User: What chemical problem does this site pose for a binder?

Reply: The target, a hemerythrin-like domain-containing protein from Micrococcales, presents helices on which charged, small polar and hydrophobic side chains lie close together. A binder has to cover the greasy parts without burying a charge that lacks a partner. All structures and outcomes here are computed, and none is measured.

User: The binder is a nanobody, and both chains are numbered sequentially.

Target: MTTTAGEPQTKLDAEIEAERLTVLRRRRAELLGAINELERALAAPIPGGPLAWVQRVSAALLQLSGDFRDHVELTEGPDGLYGAVIRSTPRLTHQVEKLTQDHATLTELMSDLLTLVGQAAGSFARGESMSDDLDDVRERGTALIAALVRHRQRGSDLMYEGYSVDMGGQD

Starting binder: QVQLVESGGGLVQSGDSLRLSCTASGRDAWLFSMGWYRQAPGKRRELVADITFRGKTNYADSVKGRFTISRDNTKDTVYLQMNSLKPEDTAVYYCNANFSALQLEYWGKGTQVTVSS

In silico complex, binder last:
């Protein structure tokens, strides 16, 4: 009998691991939905005025940041999946570290973009031109989406290598 | 949609220490600046300390060197360690969370700190 590492102590341990994966799939689906809404908001024409566009982008960003925070907690939290991967498959430690660094970088980008959106709303309220602000929001928003998509793919690769679990678009 | 809950207030003697905690409910406060304001009877509410999600701190001159603000983003909690307390620190202490660029701001109900001489 050589099934030592990762073997459940009881049915309860196996059920806890299955619950974690179910939550992870749900959180990843929620995050993808928030990414897609931000993309739609950024791509929308500016019908009836730039303030409505800014409000939609702002709401999408706030929802995205909350869903991303849930993702960070599930992966990096005290009982998070990244620690479990390192314990079961230590050769993946470098990949976990890169994903963790991505979390910090993406958080900074979200905070910076939220600030820029607020500045655009302020320019509108002062009667100033918003056109440069809106172009900047679109450019940075598109870059954020691209970075989130790449991060999500790297997370899928980690789960496949660590647990033989396919987390891509199928989940 | 953010609610802030303070704890840790009380009655202490001059020179004592006290630690305040404020926990945010709601995912949106994660990227907000958080901090503490205080209001003594008959006085205006004033900033005591704040901290950004990145950890950059700001203190009122009257508390520098005595008070320390810190933040645990995994618990959505901000702390105010208050050392060398003086009677003039007596006030209701309010937790605040804000994202000023979006004009979003939330307040706790406050916790009383009383410093006797």
């Amino acid at each position: 009998m050589t099934t030592t590492a990762g073997e459940p102590q009881t049915k309860l341990d196996a059920e806890i691991e299955a619950e974690r994966l179910t939550v992870l799939r749900r959180r990843r689906a929620e995050l993808l939905g928030a990414i897609n809404e931000l993309e739609r908001a950024l791509a929308a024409p500016i019908p009836g005025g730039p303030l409505a566009w800014v409000q939609r982008v702002s709401a999408a960003l706030l929802q995205l940041s909350g869903d991303f925070r849930d993702h960070v907690e599930l992966t990096e939290g005290p009982d998070g999946l990244y620690g479990a991967v390192i314990r079961s498959t230590p050769r993946l430690t470098h990949q976990v570290e890169k994903l963790t660094q991505d979390h910090a970088t993406l958080t900074e980008l979200m905070s910076d973009l939220l600030t820029l959106v607020g500045q655009a709303a302020g320019s509108f309220a002062r009667g100033e031109s918003m056109s440069d602000d809106l172009d900047d929001v679109r450019e940075r928003g598109t870059a954020l989406i691209a970075a989130l998509v790449r991060h999500r793919q790297r997370g899928s690769d980690l789960m496949y290598e660590g647990y033989s679990v396919d987390m891509g678009g199928q989940d | 949609q953010v609610q802030l809950v303070e704890s840790g207030g009380g009655l202490v003697q001059s020179g004592d220490s006290l630690r305040l905690s404020c926990t945010a409910s709601g995912r949106d406060a994660w990227l907000f600046s958080m901090g503490w304001y205080r209001q003594a009877p008959g006085k205006r509410r004033e900033l005591v300390a704040d901290i950004t999600f990145r950890g950059k701190t700001n203190y009122a001159d009257s508390v520098k060197g005595r008070f320390t603000i810190s933040r645990d983003n995994t618990k959505d909690t901000v702390y105010l360690q208050m050392n060398s307390l003086k009677p003039e620190d007596t006030a209701v202490y309010y937790c605040n969370a804000n994202f000023s660029a979006l004009q979003l701001e939330y307040w706790g109900k406050g916790t009383q700190v009383t410093v006797s001489s």

Each round changes the parent sequence, the best design so far. What happens with F53L in CDR2 and F99T in CDR3?

Reply: The pair is predicted to bind far worse. F53 rests on target T107 and S111, and F99 on target L114 and T115. The variant has no reliable pose, perhaps because smaller side chains cannot replace the rings' broad surfaces.

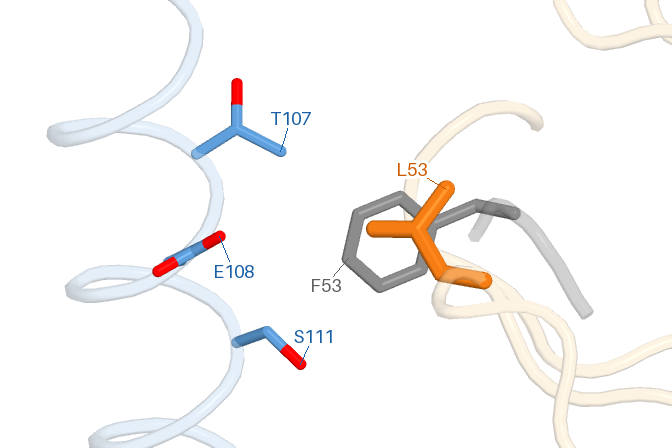
F53L near target T107, E108 and S111, with the old side chain gray, the new one orange and target residues blue. These views use one predicted model apiece and draw its polar contacts as dashes; the description keeps to bonds found in a majority of the models.

User: What about L31K in CDR1 with R54F in CDR2?

Reply: Predicted affinity falls sharply. L31 lies against target S111, while R54 forms salt bridges with target E108 and D112. Phenylalanine cannot pair with acids, and lysine puts charge at a packing position. With the variant's placement uncertain, either could be responsible.

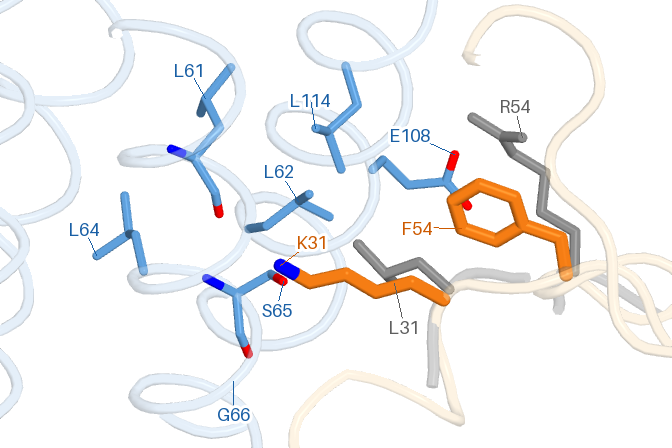
L31K and R54F overlaid on the parent pose, near target S65, E108 and L114.

User: And W30L in CDR1 with A101Y in CDR3?

Reply: That is a large predicted loss, with no dependable pose. W30 spans target S65, F68, R69 and T107, a patch leucine probably cannot cover. Tyrosine may also crowd the spot where A101 meets target T115.

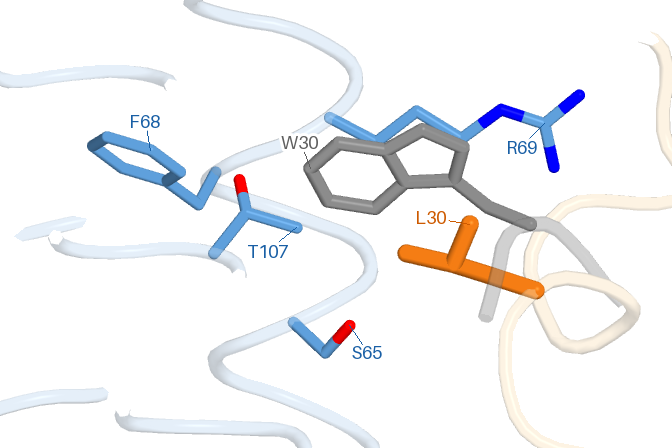
W30L beside target S65, F68, R69 and T107.

User: How does L102D in CDR3 fare alone?

Reply: It is predicted to weaken binding greatly. L102 sits against target L114, and a carboxylate is a poor partner for leucine. The new pose is unresolved, but the cost of burying charge is a plausible explanation.

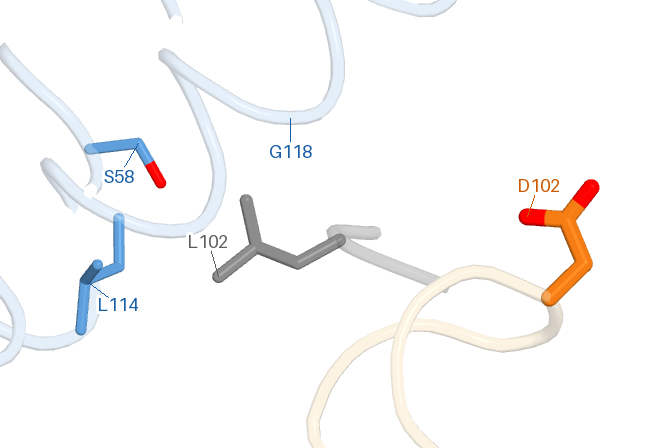
L102D overlaid on the parent pose, near target S58, L114 and G118.

User: What does R27Y in CDR1 do together with R54K?

Reply: Predicted affinity falls. R27 hydrogen-bonds to the backbone of target G66 and pairs with target D67 and D70. Tyrosine gives up that charge, while lysine keeps the charge at binder position 54 but has less reach. The model cannot place this variant confidently.

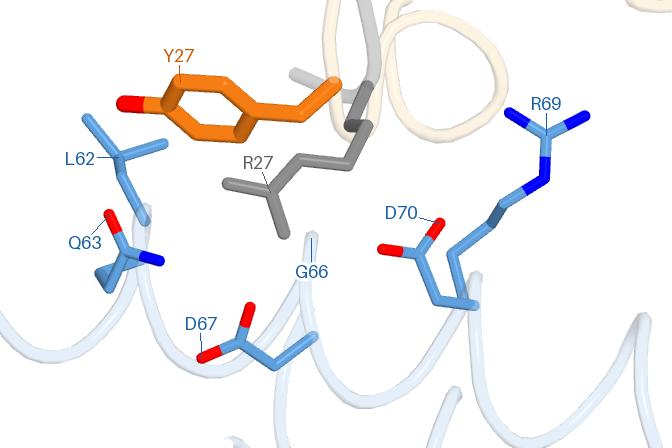
R27Y overlaid on the parent pose, near target G66, D67 and D70.

User: Suppose CDR3 takes F99N and A101V.

Reply: The modelled interface deteriorates badly, leaving no trustworthy pose. Asparagine would replace the ring covering target L114 and T115 with a small polar amide. Valine adds bulk near target T115, but its own effect cannot be separated.

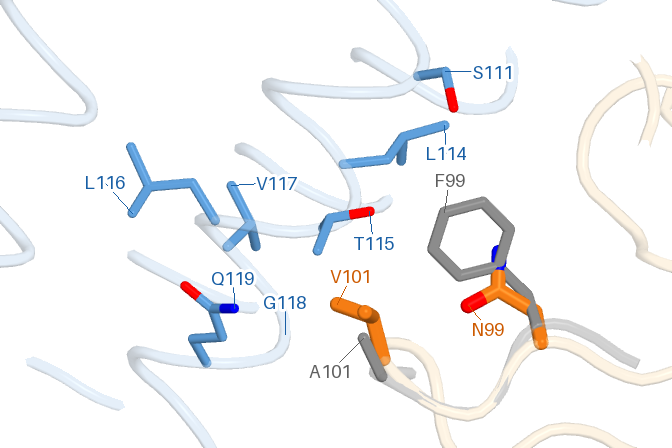
F99N and A101V overlaid on the parent pose, near target L114, T115 and V117.

User: What about L104Q, further along CDR3?

Reply: This change alone is predicted to bind far worse. L104 only grazes target L62 and the variant's pose is uncertain, so contacts do not explain the size of the loss. The leucine might support the loop's shape.

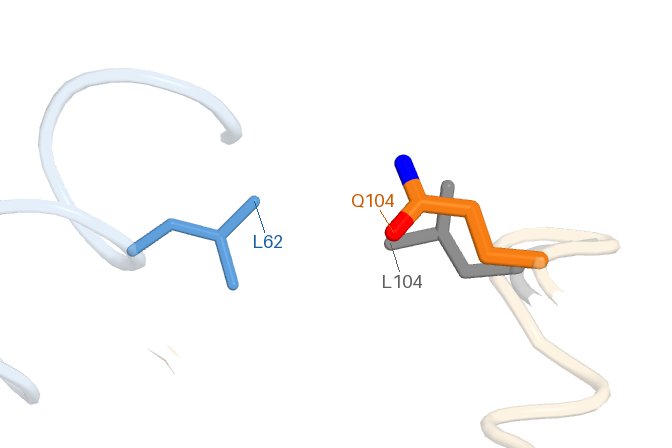
L104Q overlaid on the parent pose, near target L62.

User: How do F53V and F99R do?

Reply: They bring a steep predicted loss and no convincing pose. Valine offers less surface to target T107 and S111, and arginine would carry charge toward target L114. Both rings are again removed together, so their shares are unknown.

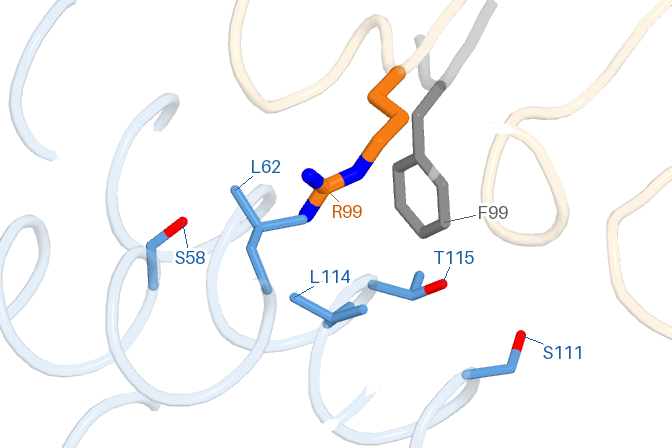
F99R among target S58, L62, L114 and T115.

User: And W30E with A101N?

Reply: Predicted affinity drops a long way, and no clear pose emerges. Glutamate could in principle pair with target R69, but it lacks tryptophan's flat face for target F68. Asparagine also makes the small contact with target T115 more polar.

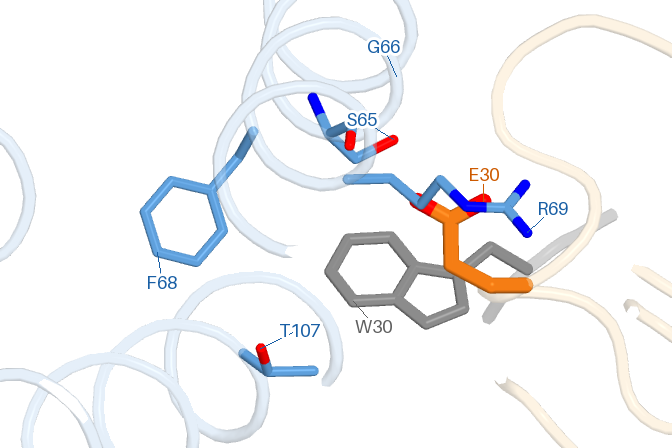
W30E overlaid on the parent pose, near target F68, R69 and T107.

User: What comes of R27S with F53L?

Reply: The variant is predicted to bind much worse and cannot be placed reliably. Serine is too short and neutral to replace arginine's salt bridges to target D67 and D70, while leucine removes the ring beside target T107.

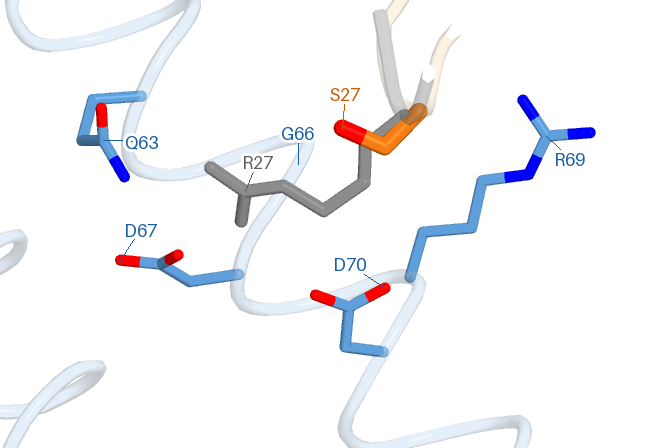
R27S near target G66, D67 and D70.

User: How about R27L and R54Y?

Reply: These are predicted to weaken binding severely. Neither keeps a positive charge, so target D67, D70, E108 and D112 would lose their partners. That is an inference from the parent's contacts, since the new arrangement is uncertain.

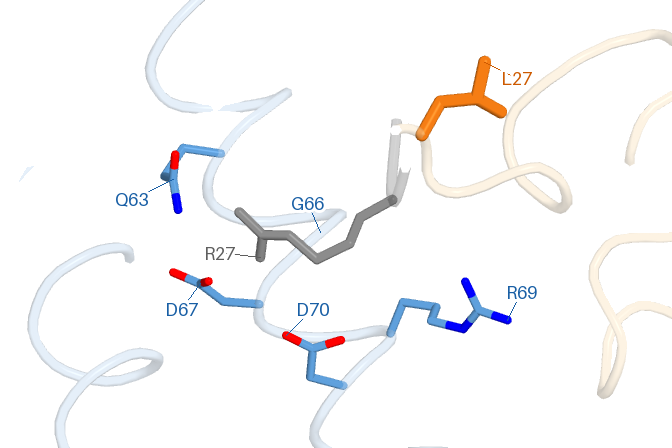
R27L overlaid on the parent pose, near target G66, D67 and D70.

User: What if R27H accompanies W30Y?

Reply: The predicted loss is large, with no settled pose. Histidine is mostly neutral and a doubtful partner for target D67 and D70, and tyrosine offers target F68 and R69 a smaller ring. The starting design remains the parent sequence.

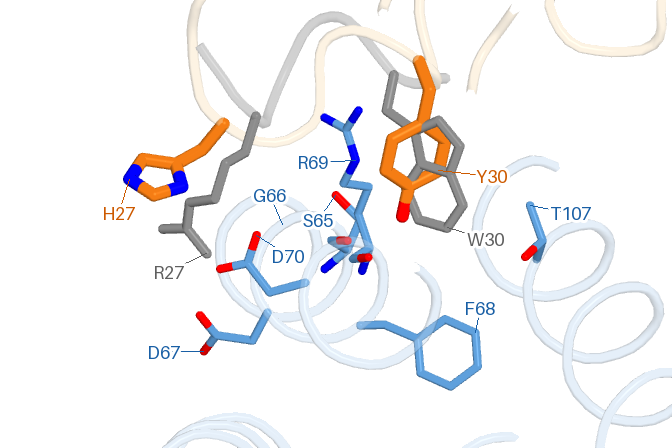
R27H and W30Y overlaid on the parent pose, near target D67, F68, R69 and D70.

User: What happens with F32L in CDR1 and F53Y?

Reply: Predicted affinity rises sharply, and this becomes the parent sequence. Y53 keeps a ring on target T107 and S111, and L32 brushes target L62 where F32 had no steady contact. Elsewhere, W30 trades packing on target S65 for a hydrogen bond to its backbone, L31 reaches target L114, F99 reaches target S58, and A101 leaves target T115. The loops seem to settle differently, though neither change can be credited alone.

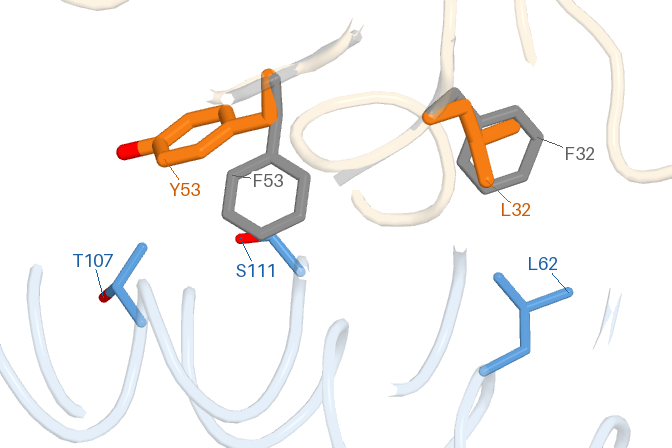
F32L and F53Y near target L62, T107 and S111, with the old binder overlaid on the new pose.

User: What does S33P in CDR1 do?

Reply: It is predicted to strengthen binding and is carried forward. Neither serine nor proline touches the target steadily, so contacts offer no explanation. Proline restricts the backbone and may help hold the loop in shape.

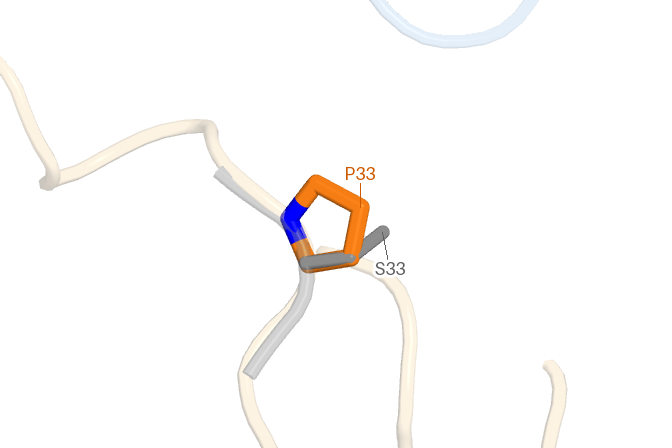
S33P, with no target residue close enough to be drawn.

User: And D28Y in CDR1 with A101V?

Reply: The modelled interface improves, and both changes join the parent sequence. D28 scarcely meets target L62, whereas Y28 packs against it, a better match for a hydrophobic side chain. A101 rests on target V117 by now; V101 instead contacts target Q55 and A121 and hydrogen-bonds to that glutamine through backbone. W30 and L31 also regain packing on target S65 and S111, respectively. A101V was part of an earlier predicted loss, so its value may depend on the surrounding residues.

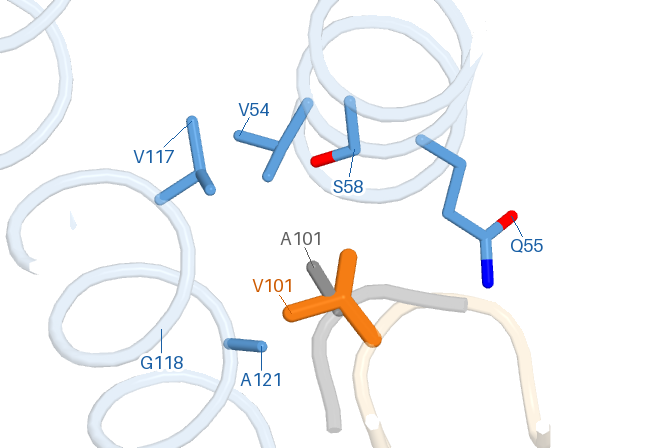
A101V near target Q55, V117 and A121.

User: What about Y53F with S100A in CDR3?

Reply: Predicted affinity is about the same, so the parent sequence stays. Either ring lies on target T107, and binder position 100 makes no steady contact as serine or alanine. The tyrosine hydroxyl appears dispensable here.

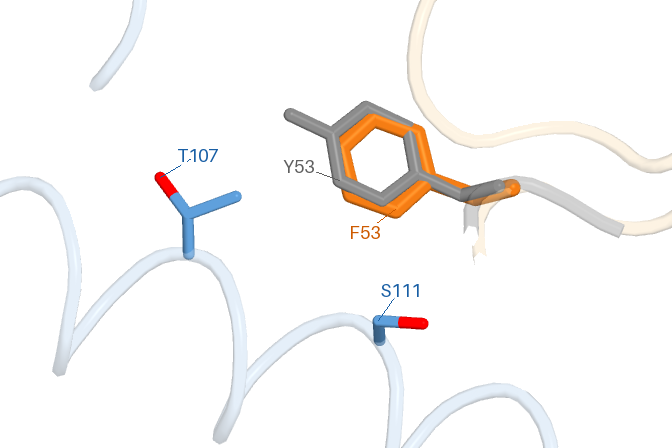
Y53F beside target T107 and S111.

User: How do L31Y and V101Q fare?

Reply: They are predicted to bind far worse, without a reliable pose. L31 now nestles among target M110, S111 and L114, where tyrosine may be too bulky. Glutamine is longer and more polar than the valine beside target Q55 and A121.

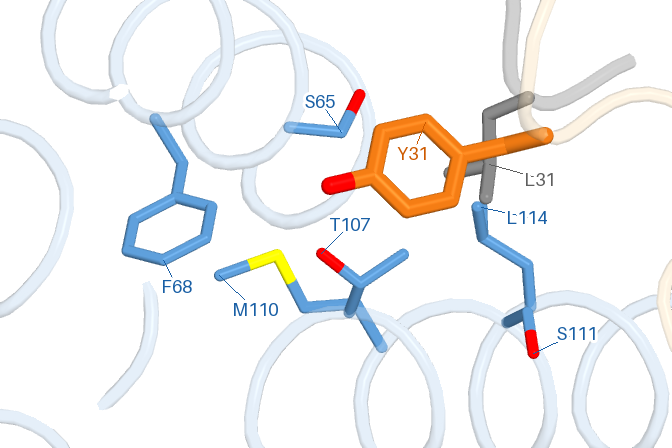
L31Y among target M110, S111 and L114.

User: And Y28F with L31N?

Reply: The result is a large predicted loss, and the pair is dropped. F28 keeps target L62 and adds target G66. N31 hydrogen-bonds to target S65 and still touches target L114, but loses target M110 and S111. W30 also leaves target F68, and V101 shifts its packing from target Q55 to S58. The new hydrogen bond probably cannot repay the lost packing, although neither change is isolated.

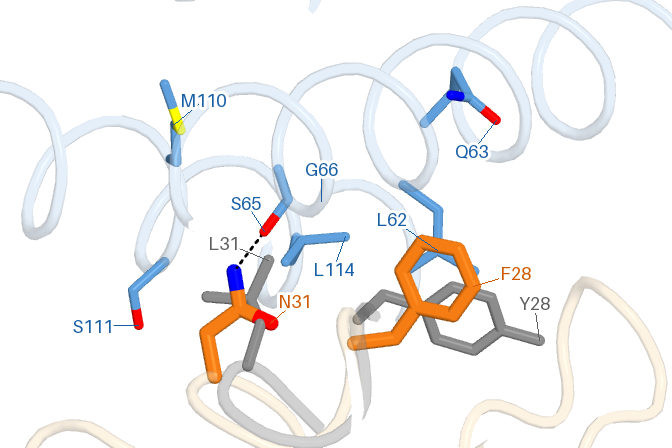
Y28F and L31N near target L62, S65, M110 and L114.

User: Which design is best overall, and what does this target want?

Reply: The design carrying D28Y, F32L, S33P, F53Y and A101V is predicted to bind far better than the start, with a confidently modelled interface.

Final binder: QVQLVESGGGLVQSGDSLRLSCTASGRYAWLLPMGWYRQAPGKRRELVADITYRGKTNYADSVKGRFTISRDNTKDTVYLQMNSLKPEDTAVYYCNANFSVLQLEYWGKGTQVTVSS

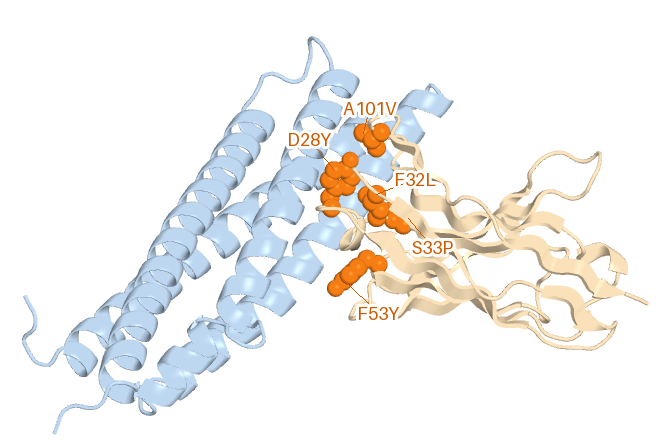
The final complex, with the target pale blue, the binder pale orange and side chains that differ from the start as orange spheres.

The predictions favor a hydrophobic center flanked by paired charges. On the binder, that means tryptophan at 30 over target F68 and R69, leucine at 31 against target M110 and L114, and aromatic rings at 28, 53 and 99, facing target L62, T107 and L114 respectively. V101 and L102 extend the packing toward target Q55. Around the edge, R27 pairs with target D67 and D70, R54 with target D112, and framework D76 with target R69. The binder's L32, P33 and L104 are also favored, possibly for loop shape.

The predictions argue against replacing those arginines, shrinking the rings at 30, 53 or 99, and putting polar or charged side chains at 31, 102 or 104. Most changes come in pairs, so the evidence for individual positions is firmest at 33, 102 and 104.